# Designing a minibinder against ribosomal RNA small subunit methyltransferase E

The binder covers a strongly basic surface on bacterial ribosomal RNA small subunit methyltransferase E. An arginine-rich helix runs beside a short loop and a neighboring lysine, and a separate helix near the N-terminus forms one edge. The 74-residue starting binder meets this surface with its second and third helices and nearby acidic loops.

Target sequence: MPRVYIPPERIAGEQIALQSREARYILAVLRLGPGDEVTVFDGAGNEYRTELAEDDEGGMYLAIQEESRPERESPLQITLGQALLKGERMKFVIQKATELGTARIIPLVTSRTIPLVEGERESLRIERWQRIAQEAAKQSGRTMVPRIEAIHELADFLAQSAGTRVMLWEGEPAPLREVVKKIDSQAGITLLIGPEGGFSEAEVTAAQAQGFLVAGLGQRVLRAETATLSVLTIIQHLFGDLG

Starting binder: QSEREERRARKLEQLLEFEKKIKRAIENGEDADELFELLEEFLDHFDDDDDDDDDDDEFEDIVDDIYLLLLEFQ

A model of the two together, with the target as the first chain:
């Protein structure tokens, strides 16, 4: 059954009016017609079983047949602080972080990230990344879409972080298997992952001053996106819903 | 070095050709949501070589420009 994202502000009654472009996509790309079922998720935990229908004027809409809140979301609240990665690596991280149940993604500028994303281009990239997260949520069956926050300076991210805070670093920190013994996941977990060039020692010191536990993933050098995927998987296995 | 510059030039040429393809598709009235999917599919295949850290600003700017075209079209 195809799934379609419709934000909750557009779901006010028993029918969801389709915009012309949405209707064309459902009809022409998904190849559905009146009477066919479409699952709607609102990105806020609700799912709707709907039926595609046509009004007297030829407008298309989705008639809500059933509303539910399926239990597909991890009970663990993960905030991912991800240093900006070049090109499509950032897309990969957003896709996989979404699939692995992340609640929030905060892109970060650090001393070792690529040059600053400027002005209007920052907003455009956030919008694209949000669309990527939405598509990943749709395809993975999630009912929540993670929010892609505005780009933060590392210092601001550190100062506002909450819950158990873990930074991955390639220096010689304690191994993650030891650090996880100190995690209290009840208030959520904030993960901090560096860019391709890693974190500076000054950045590690600043994170520690803000209560971040510093952990390593072993002796081999991992690509940044591999480190993110790995730590999310391990954390969801230990404290979340990956069994 | 010369090999790196040639790879960068080929990547840029491919991306600029793709941009022209998108512009023609917009002119032909193709579906915007399909074009967003086509862009992401192109980009998945496009960036297979990950050793060119310094070249990405121009590439990313062009991707931003294509994305803006699609937003204005939809």
């Amino acid at each position: 059954m195809p799934r379609v994202y419709i934000p909750p502000e557009r779901i006010a009654g028993e029918q969801i009016a389709l915009q012309s472009r949405e209707a064309r996509y459902i009809l022409a790309v998904l190849r559905l017609g009146p009477g066919d079922e479409v699952t709607v998720f609102d990105g806020a935990g609700n799912e709707y079983r709907t039926e595609l229908a046509e009004d007297d004027e030829g407008g298309m809409y989705l008639a809500i047949q059933e509303e539910s809140r399926p239990e597909r979301e991890s009970p663990l609240q993960i905030t991912l602080g991800q240093a900006l990665l070049k090109g499509e690596r950032m897309k990969f991280v957003i896709q996989k972080a979404t699939e692995l149940g992340t609640a929030r993604i905060i892109p970060l500028v650090t001393s070792r990230t690529i040059p600053l994303v400027e002005g209007e281009r920052e907003s455009l990239r956030i919008e694209r990344w949000q669309r990527i997260a939405q598509e990943a949520a749709k395809q993975s069956g999630r009912t929540m879409v993670p929010r892609i926050e505005a780009i933060h300076e590392l210092a601001d991210f550190l100062a506002q972080s909450a819950g158990t805070r873990v930074m991955l670093w390639e220096g010689e920190p304690a191994p993650l298997r030891e650090v996880v013994k100190k995690i209290d996941s009840q208030a959520g977990i904030t993960l901090l992952i560096g860019p391709e060039g890693g974190f500076s020692e000054a950045e590690v010191t600043a994170a520690q001053a803000q209560g971040f536990l510093v952990a390593g993933l072993g002796q081999r050098v991992l690509r940044a996106e591999t480190a993110t995927l790995s730590v999310l998987t391990i954390i969801q296995h230990l404290f979340g819903d990956l069994g | 070095q010369s090999e790196r510059e040639e790879r960068r030039a080929r990547k840029l040429e491919q991306l600029l050709e793709f941009e022209k393809k998108i512009k023609r598709a917009i002119e032909n009235g193709e579906d915007a949501d399909e074009l967003f999917e086509l862009l992401e599919e192109f980009l998945d295949h496009f960036d297979d070589d990950d050793d060119d850290d310094d070249d990405d600003d121009e590439f990313e700017d062009i991707v931003d420009d294509i994305y803006l075209l699609l937003l204005e079209f939809q």

All structures and outcomes here are computed, so every statement about binding is a prediction, not a measurement. Each round makes swaps in the parent, meaning the best design so far, and is judged against it.

## The target's loop and the outer arginines

Round 1 is L43Y+D56L. Binder Leu43, in helix 2, rests against target Glu88, and Asp56, in the acidic loop, against target Lys86. Given these swaps, the binder is predicted to bind worse, so the parent stays. Leu56 still touches Lys86. Tyr43 hydrogen-bonds to the target backbone at Gly87 and Glu88 and reaches Lys91 and Arg128, but binder Glu60 loses its hold on Gly87. The ring may be displacing a useful contact.

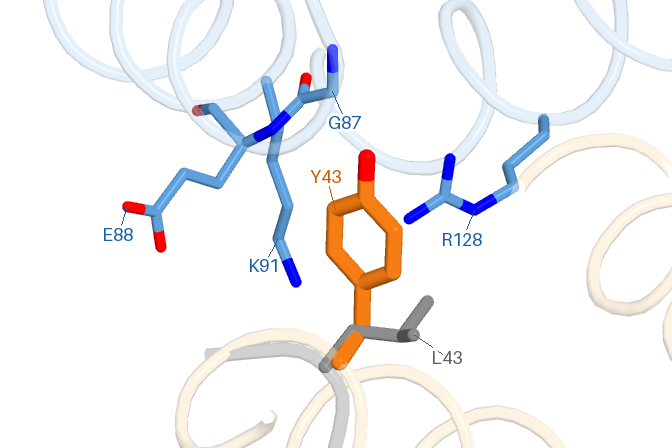
L43Y beside target Gly87, Glu88, Lys91 and Arg128, with the old side chain gray, the new one orange and target residues blue. Dashes in these pictures mark polar contacts in a single prediction; the description keeps to bonds found in a majority of the models.

Round 2 is D31F+D61K. The binder's loop residue Asp31 forms a salt bridge with target Arg24, while Asp61, in helix 3, pairs with target Arg121 and Arg125. The predicted hold is about unchanged, and neither swap is kept. Phe31 lies against target Arg24, Ala28 and Val29, and Lys61 still touches Arg121 without the salt bridges. Either these charge pairs matter little or the new nonpolar contact offsets their loss.

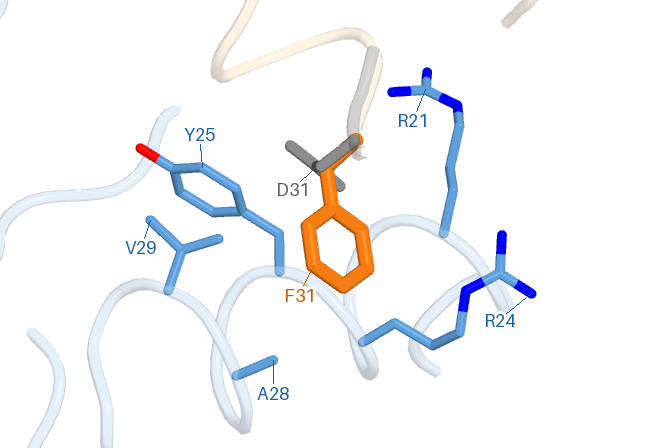
D31F with target Arg21, Arg24, Tyr25, Ala28 and Val29.

Round 3, D61Y+Q74E, changes the same arginine-paired Asp61 and the binder's terminal Gln74, which touches target Arg21. Relative to the parent, predicted binding improves, and this design becomes the parent. Tyr61 lies against target Val117 and Arg121, while Glu74 stays by Arg21 and gains a salt bridge to target Arg131. A ring suits arginine's flat face and an acid suits its charge, so either swap could be responsible.

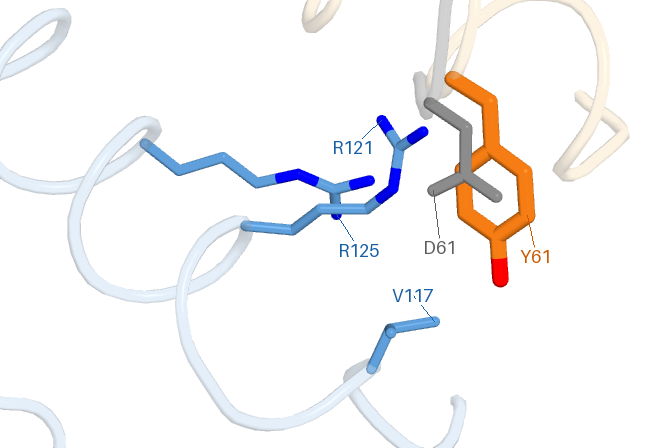
D61Y with target Val117, Arg121 and Arg125.

Round 4 is D31W+L43Y. In the new parent, Asp31 touches target Val29 and Leu43 still meets Glu88. The variant shows far poorer predicted binding and is dropped. Trp31 leans on target Arg24. Tyr43 takes the same place as before, and binder Glu60 now loses both its Gly87 hydrogen bond and its Arg125 salt bridge. The repeat suggests that tyrosine crowds out Glu60, though Trp31 may add to the cost.

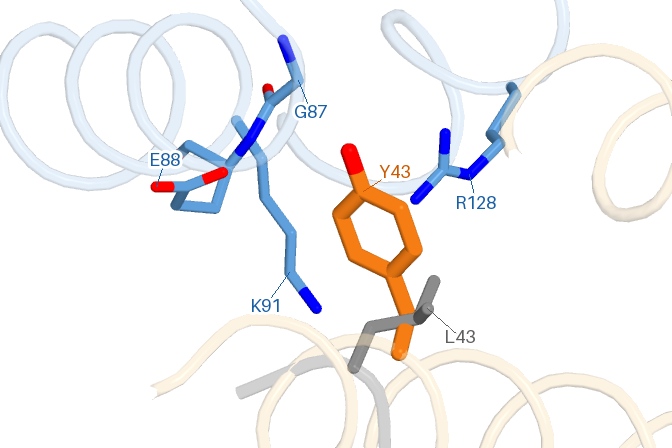
L43Y with target Gly87, Glu88, Lys91 and Arg128.

## Around Lys91 and the arginine-rich helix

Round 5, L43N+E74D, replaces the leucine against target Glu88 and shortens the glutamate that touches target Arg21 and pairs with Arg131. With these swaps the binder is expected to bind far worse, and the parent stands. No reliable pose emerges, so there are no new contacts to read. Asparagine offers less nonpolar surface, and aspartate may fall short of Arg131.

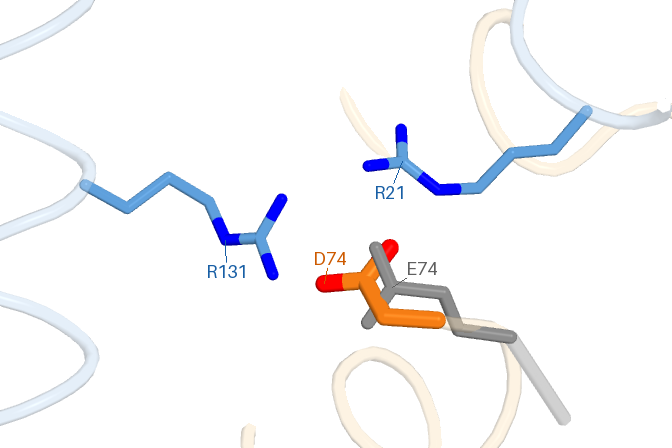
E74D laid onto the parent's pose, with target Arg21 and Arg131.

Round 6 is E40I+D55K. Binder Glu40, in helix 2, forms salt bridges with target Lys91 and Arg128 and touches Ile132, although it sits near the like-charged Glu88. Loop residue Asp55 touches target Lys86 and pairs with Arg89. The predicted hold loosens sharply, and the swaps are discarded. The binder's placement is uncertain, but both swaps remove acids from basic partners, and Lys55 could add repulsion.

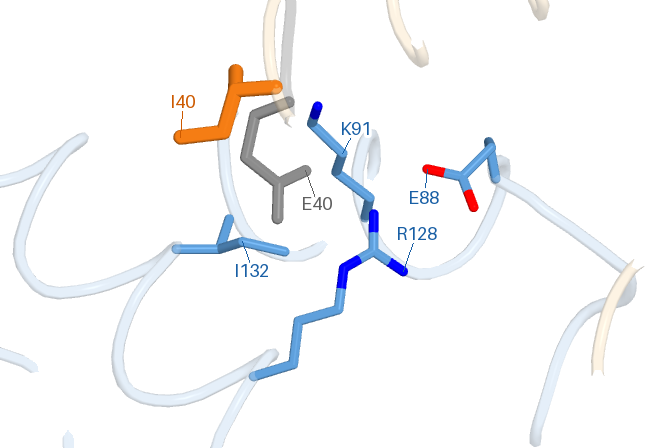
E40I laid onto the parent's pose, with target Glu88, Lys91, Arg128 and Ile132.

Round 7 is L43A+E60M. Leu43 covers target Glu88, while Glu60, in helix 3, links the target's Gly87 backbone to Arg125. Predicted binding deteriorates greatly, leaving the parent in place. The model cannot settle on a pose. Alanine probably leaves a gap, and methionine cannot reproduce a carboxylate's polar bonds.

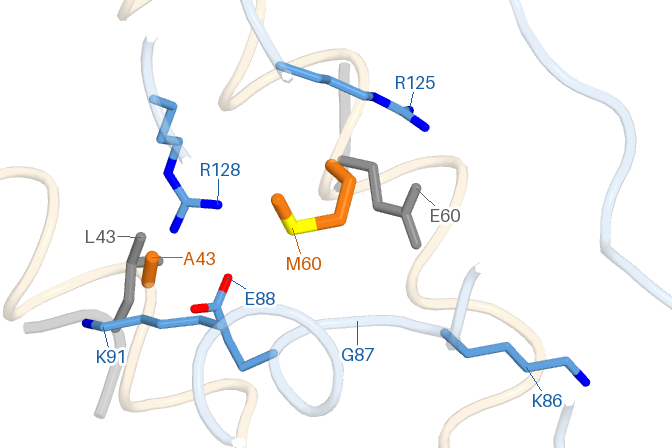
E60M and L43A with target Lys86, Gly87, Glu88, Lys91, Arg125 and Arg128.

Round 8 is D51L+L71Y. Binder Asp51, in the acidic loop, has no lasting target contact, and Leu71, in helix 3, touches target Glu127. This variant shows far poorer modeled binding and is set aside. Leu51 makes no steady contact either. Tyr71 lies against target Leu124 and Glu127 and hydrogen-bonds to the Arg128 backbone, while binder Tyr67 shifts its hydrogen bond from Arg131 to Arg128. These contacts do not explain so large a loss.

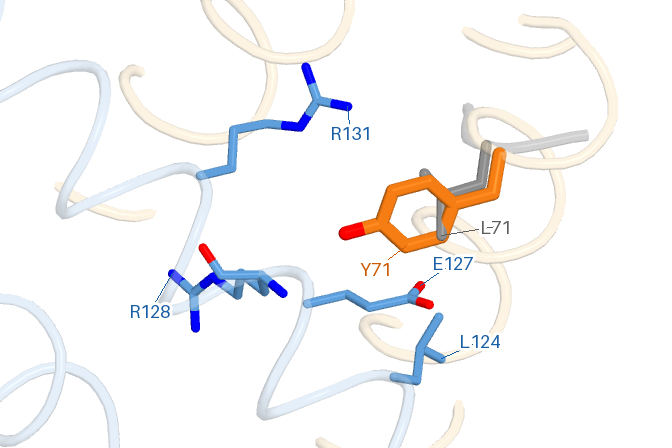
L71Y with target Leu124, Glu127, Arg128 and Arg131.

Round 9, D55P+D64N, changes the loop partner of target Arg89 and the helix 3 aspartate that pairs with target Arg121 and Arg125. So altered, the binder is predicted to bind far worse, and neither swap carries forward. No dependable pose is found. Asparagine keeps aspartate's shape without its charge, which points to electrostatics, but proline also removes an acid and may distort the loop.

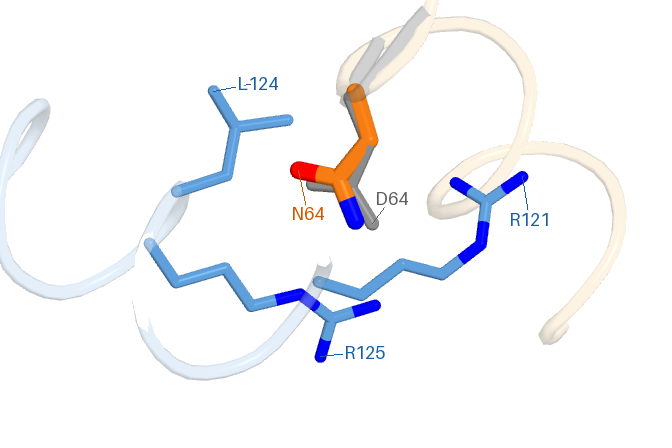
D64N laid onto the parent's pose, with target Arg121, Leu124 and Arg125.

Round 10 is D33L+E40Q. Binder Asp33, in helix 2, pairs with target Arg21 and touches Tyr25, and Glu40 spans Lys91 and Arg128. The expected hold loosens greatly, so the parent remains. The pose is again uncertain. Glutamine would ease repulsion from Glu88, but the salt bridges lost here and at position 33 probably matter more.

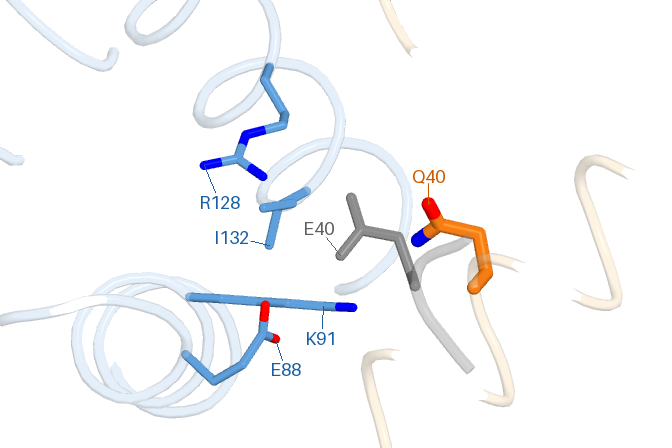
E40Q with target Glu88, Lys91, Arg128 and Ile132.

Round 11 is D47Y+E60L. Binder Asp47, in helix 2, hydrogen-bonds to the backbone of target Glu88, next to where Glu60 holds Gly87. Predicted binding deteriorates sharply, and the pair is dropped. The binder adopts a different pose, with Tyr47 against target Arg31 and Leu60 just grazing target Leu30. Those polar bonds to the target's loop may be what keeps the parent in register.

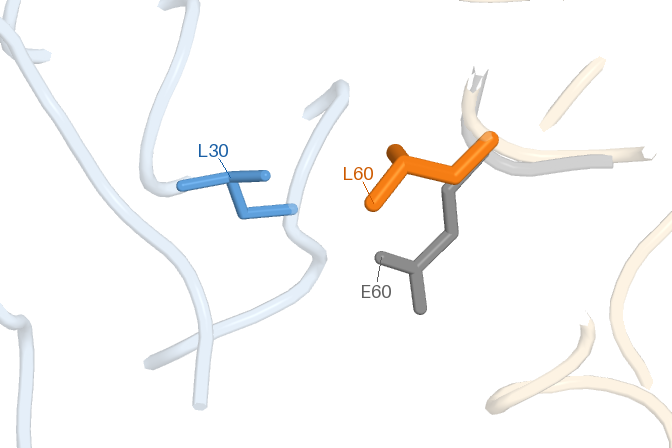
E60L near target Leu30, with the parent laid onto the new pose.

## Glu127, Arg131 and the N-terminal edge

Round 12 is L39F+L71K. Binder Leu39, in helix 2, makes no steady target contact, and Leu71 rests on target Glu127. The variant shows better predicted binding and becomes the parent. Phe39 reaches target Arg128, and Lys71 adds a salt bridge to Glu127 while still lying against it. Binder Asp31 also regains its pairing with Arg24. An aromatic face against arginine and a base against a local acid are both plausible gains, and their shares cannot be separated.

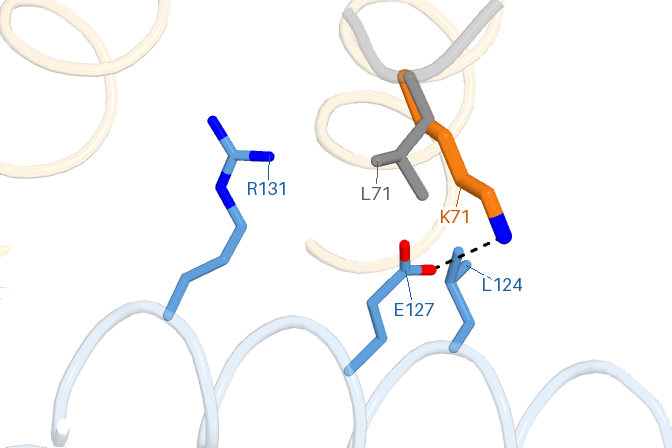
L71K with target Leu124, Glu127 and Arg131.

Round 13 is F36Y+D49L. Binder Phe36, in helix 2, lies against target Arg131, while loop residue Asp49 has no steady partner. Given this pair, the binder is expected to bind far worse, and the parent is retained. Tyr36 adds a hydrogen bond to Arg131, and Leu49 finds no partner. However, binder Asp33, Glu34 and Phe39 lose their contacts with target Tyr25, Val29 and Arg128, respectively, and binder Glu72 nears the like-charged target Glu120. The hydroxyl may tilt the binder. Alternatively, as in round 8, losing a loop acid may weaken long-range attraction.

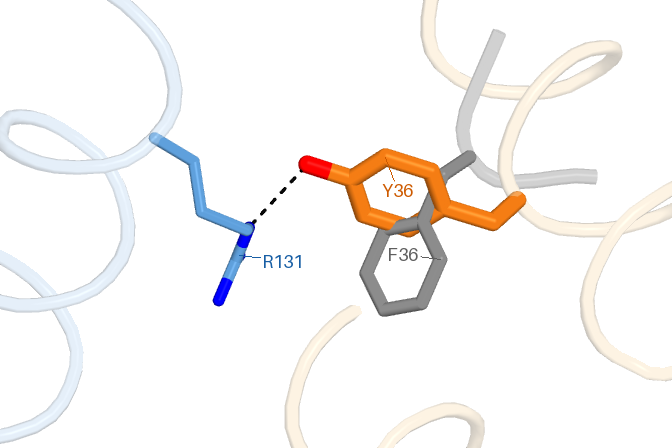
F36Y with target Arg131.

Round 14 is D31F+D33E. Asp31 pairs with target Arg24, and Asp33 pairs with Arg21 and touches Tyr25. The predicted hold is essentially unchanged, so the parent stays. Phe31 again covers Arg24, Ala28 and Val29. Glu33 keeps only Tyr25, and binder Glu74 also loses Arg21. As in round 2, nonpolar contact may be compensating for lost charge pairs.

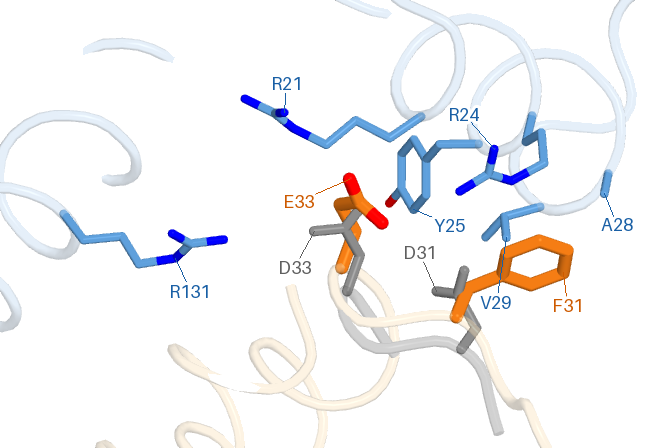
D31F and D33E with target Arg21, Arg24, Tyr25, Ala28, Val29 and Arg131.

Round 15 is A32E+E40V. Binder Ala32, in helix 2, has no lasting target contact, while Glu40 pairs with target Lys91 and Arg128. Predicted binding deteriorates greatly, and the swaps are not kept. No trustworthy pose results. Net charge is preserved, which suggests that the acid's location matters, although valine's poor fit in helices or Glu32 itself could contribute.

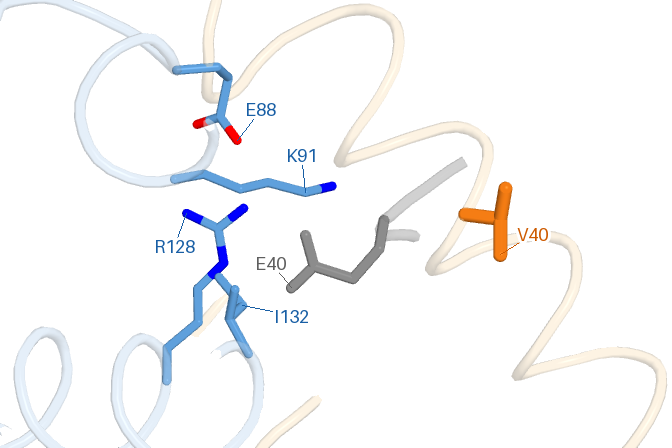
E40V laid onto the parent's pose, with target Glu88, Lys91, Arg128 and Ile132.

## What this surface asks of a binder

The best design is the round 12 parent, carrying L39F+D61Y+L71K+Q74E. It is predicted to bind far better than the start, with a confidently modeled interface.

Final binder: QSEREERRARKLEQLLEFEKKIKRAIENGEDADELFELFEEFLDHFDDDDDDDDDDDEFEYIVDDIYLLLKEFE

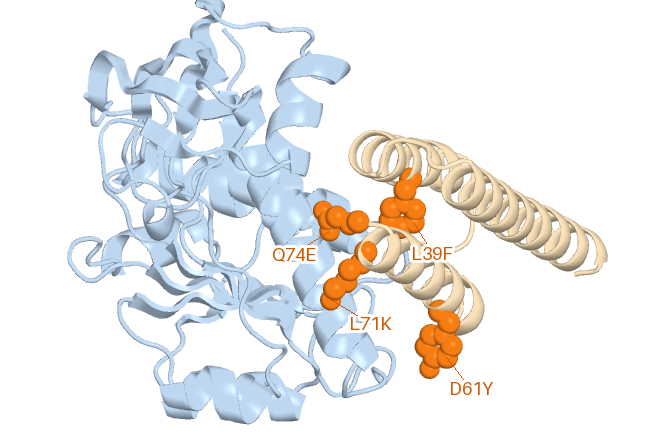
The final complex, with the target pale blue, the binder pale orange and the side chains that differ from the start as orange spheres.

Every round pairs its swaps, so the advice for any single position is an inference. The predictions favor an acidic core on the binder: Glu40 against target Lys91 and Arg128, Glu60 against Gly87 and Arg125, Asp64 against Arg121 and Arg125, and Asp47 at the Glu88 backbone. Every variant that neutralizes one of these is predicted to bind far worse.

Around that core, they favor aromatic binder residues against the target's arginine-rich helix: Phe36 at Arg131, Phe39 and Tyr67 at Arg128, and Tyr61 at Arg121. Binder Lys71 suits the acidic Glu127, and Glu74 has the reach for Arg21 and Arg131. Binder position 43 fares best as leucine, while position 31 appears to accept either aspartate or phenylalanine.

The predictions argue against tyrosine at binder positions 36, 43 and 71, where added hydrogen bonds accompany poorer modeled binding. They also argue against stripping acids from the binder's acidic loop, even those with no visible partner.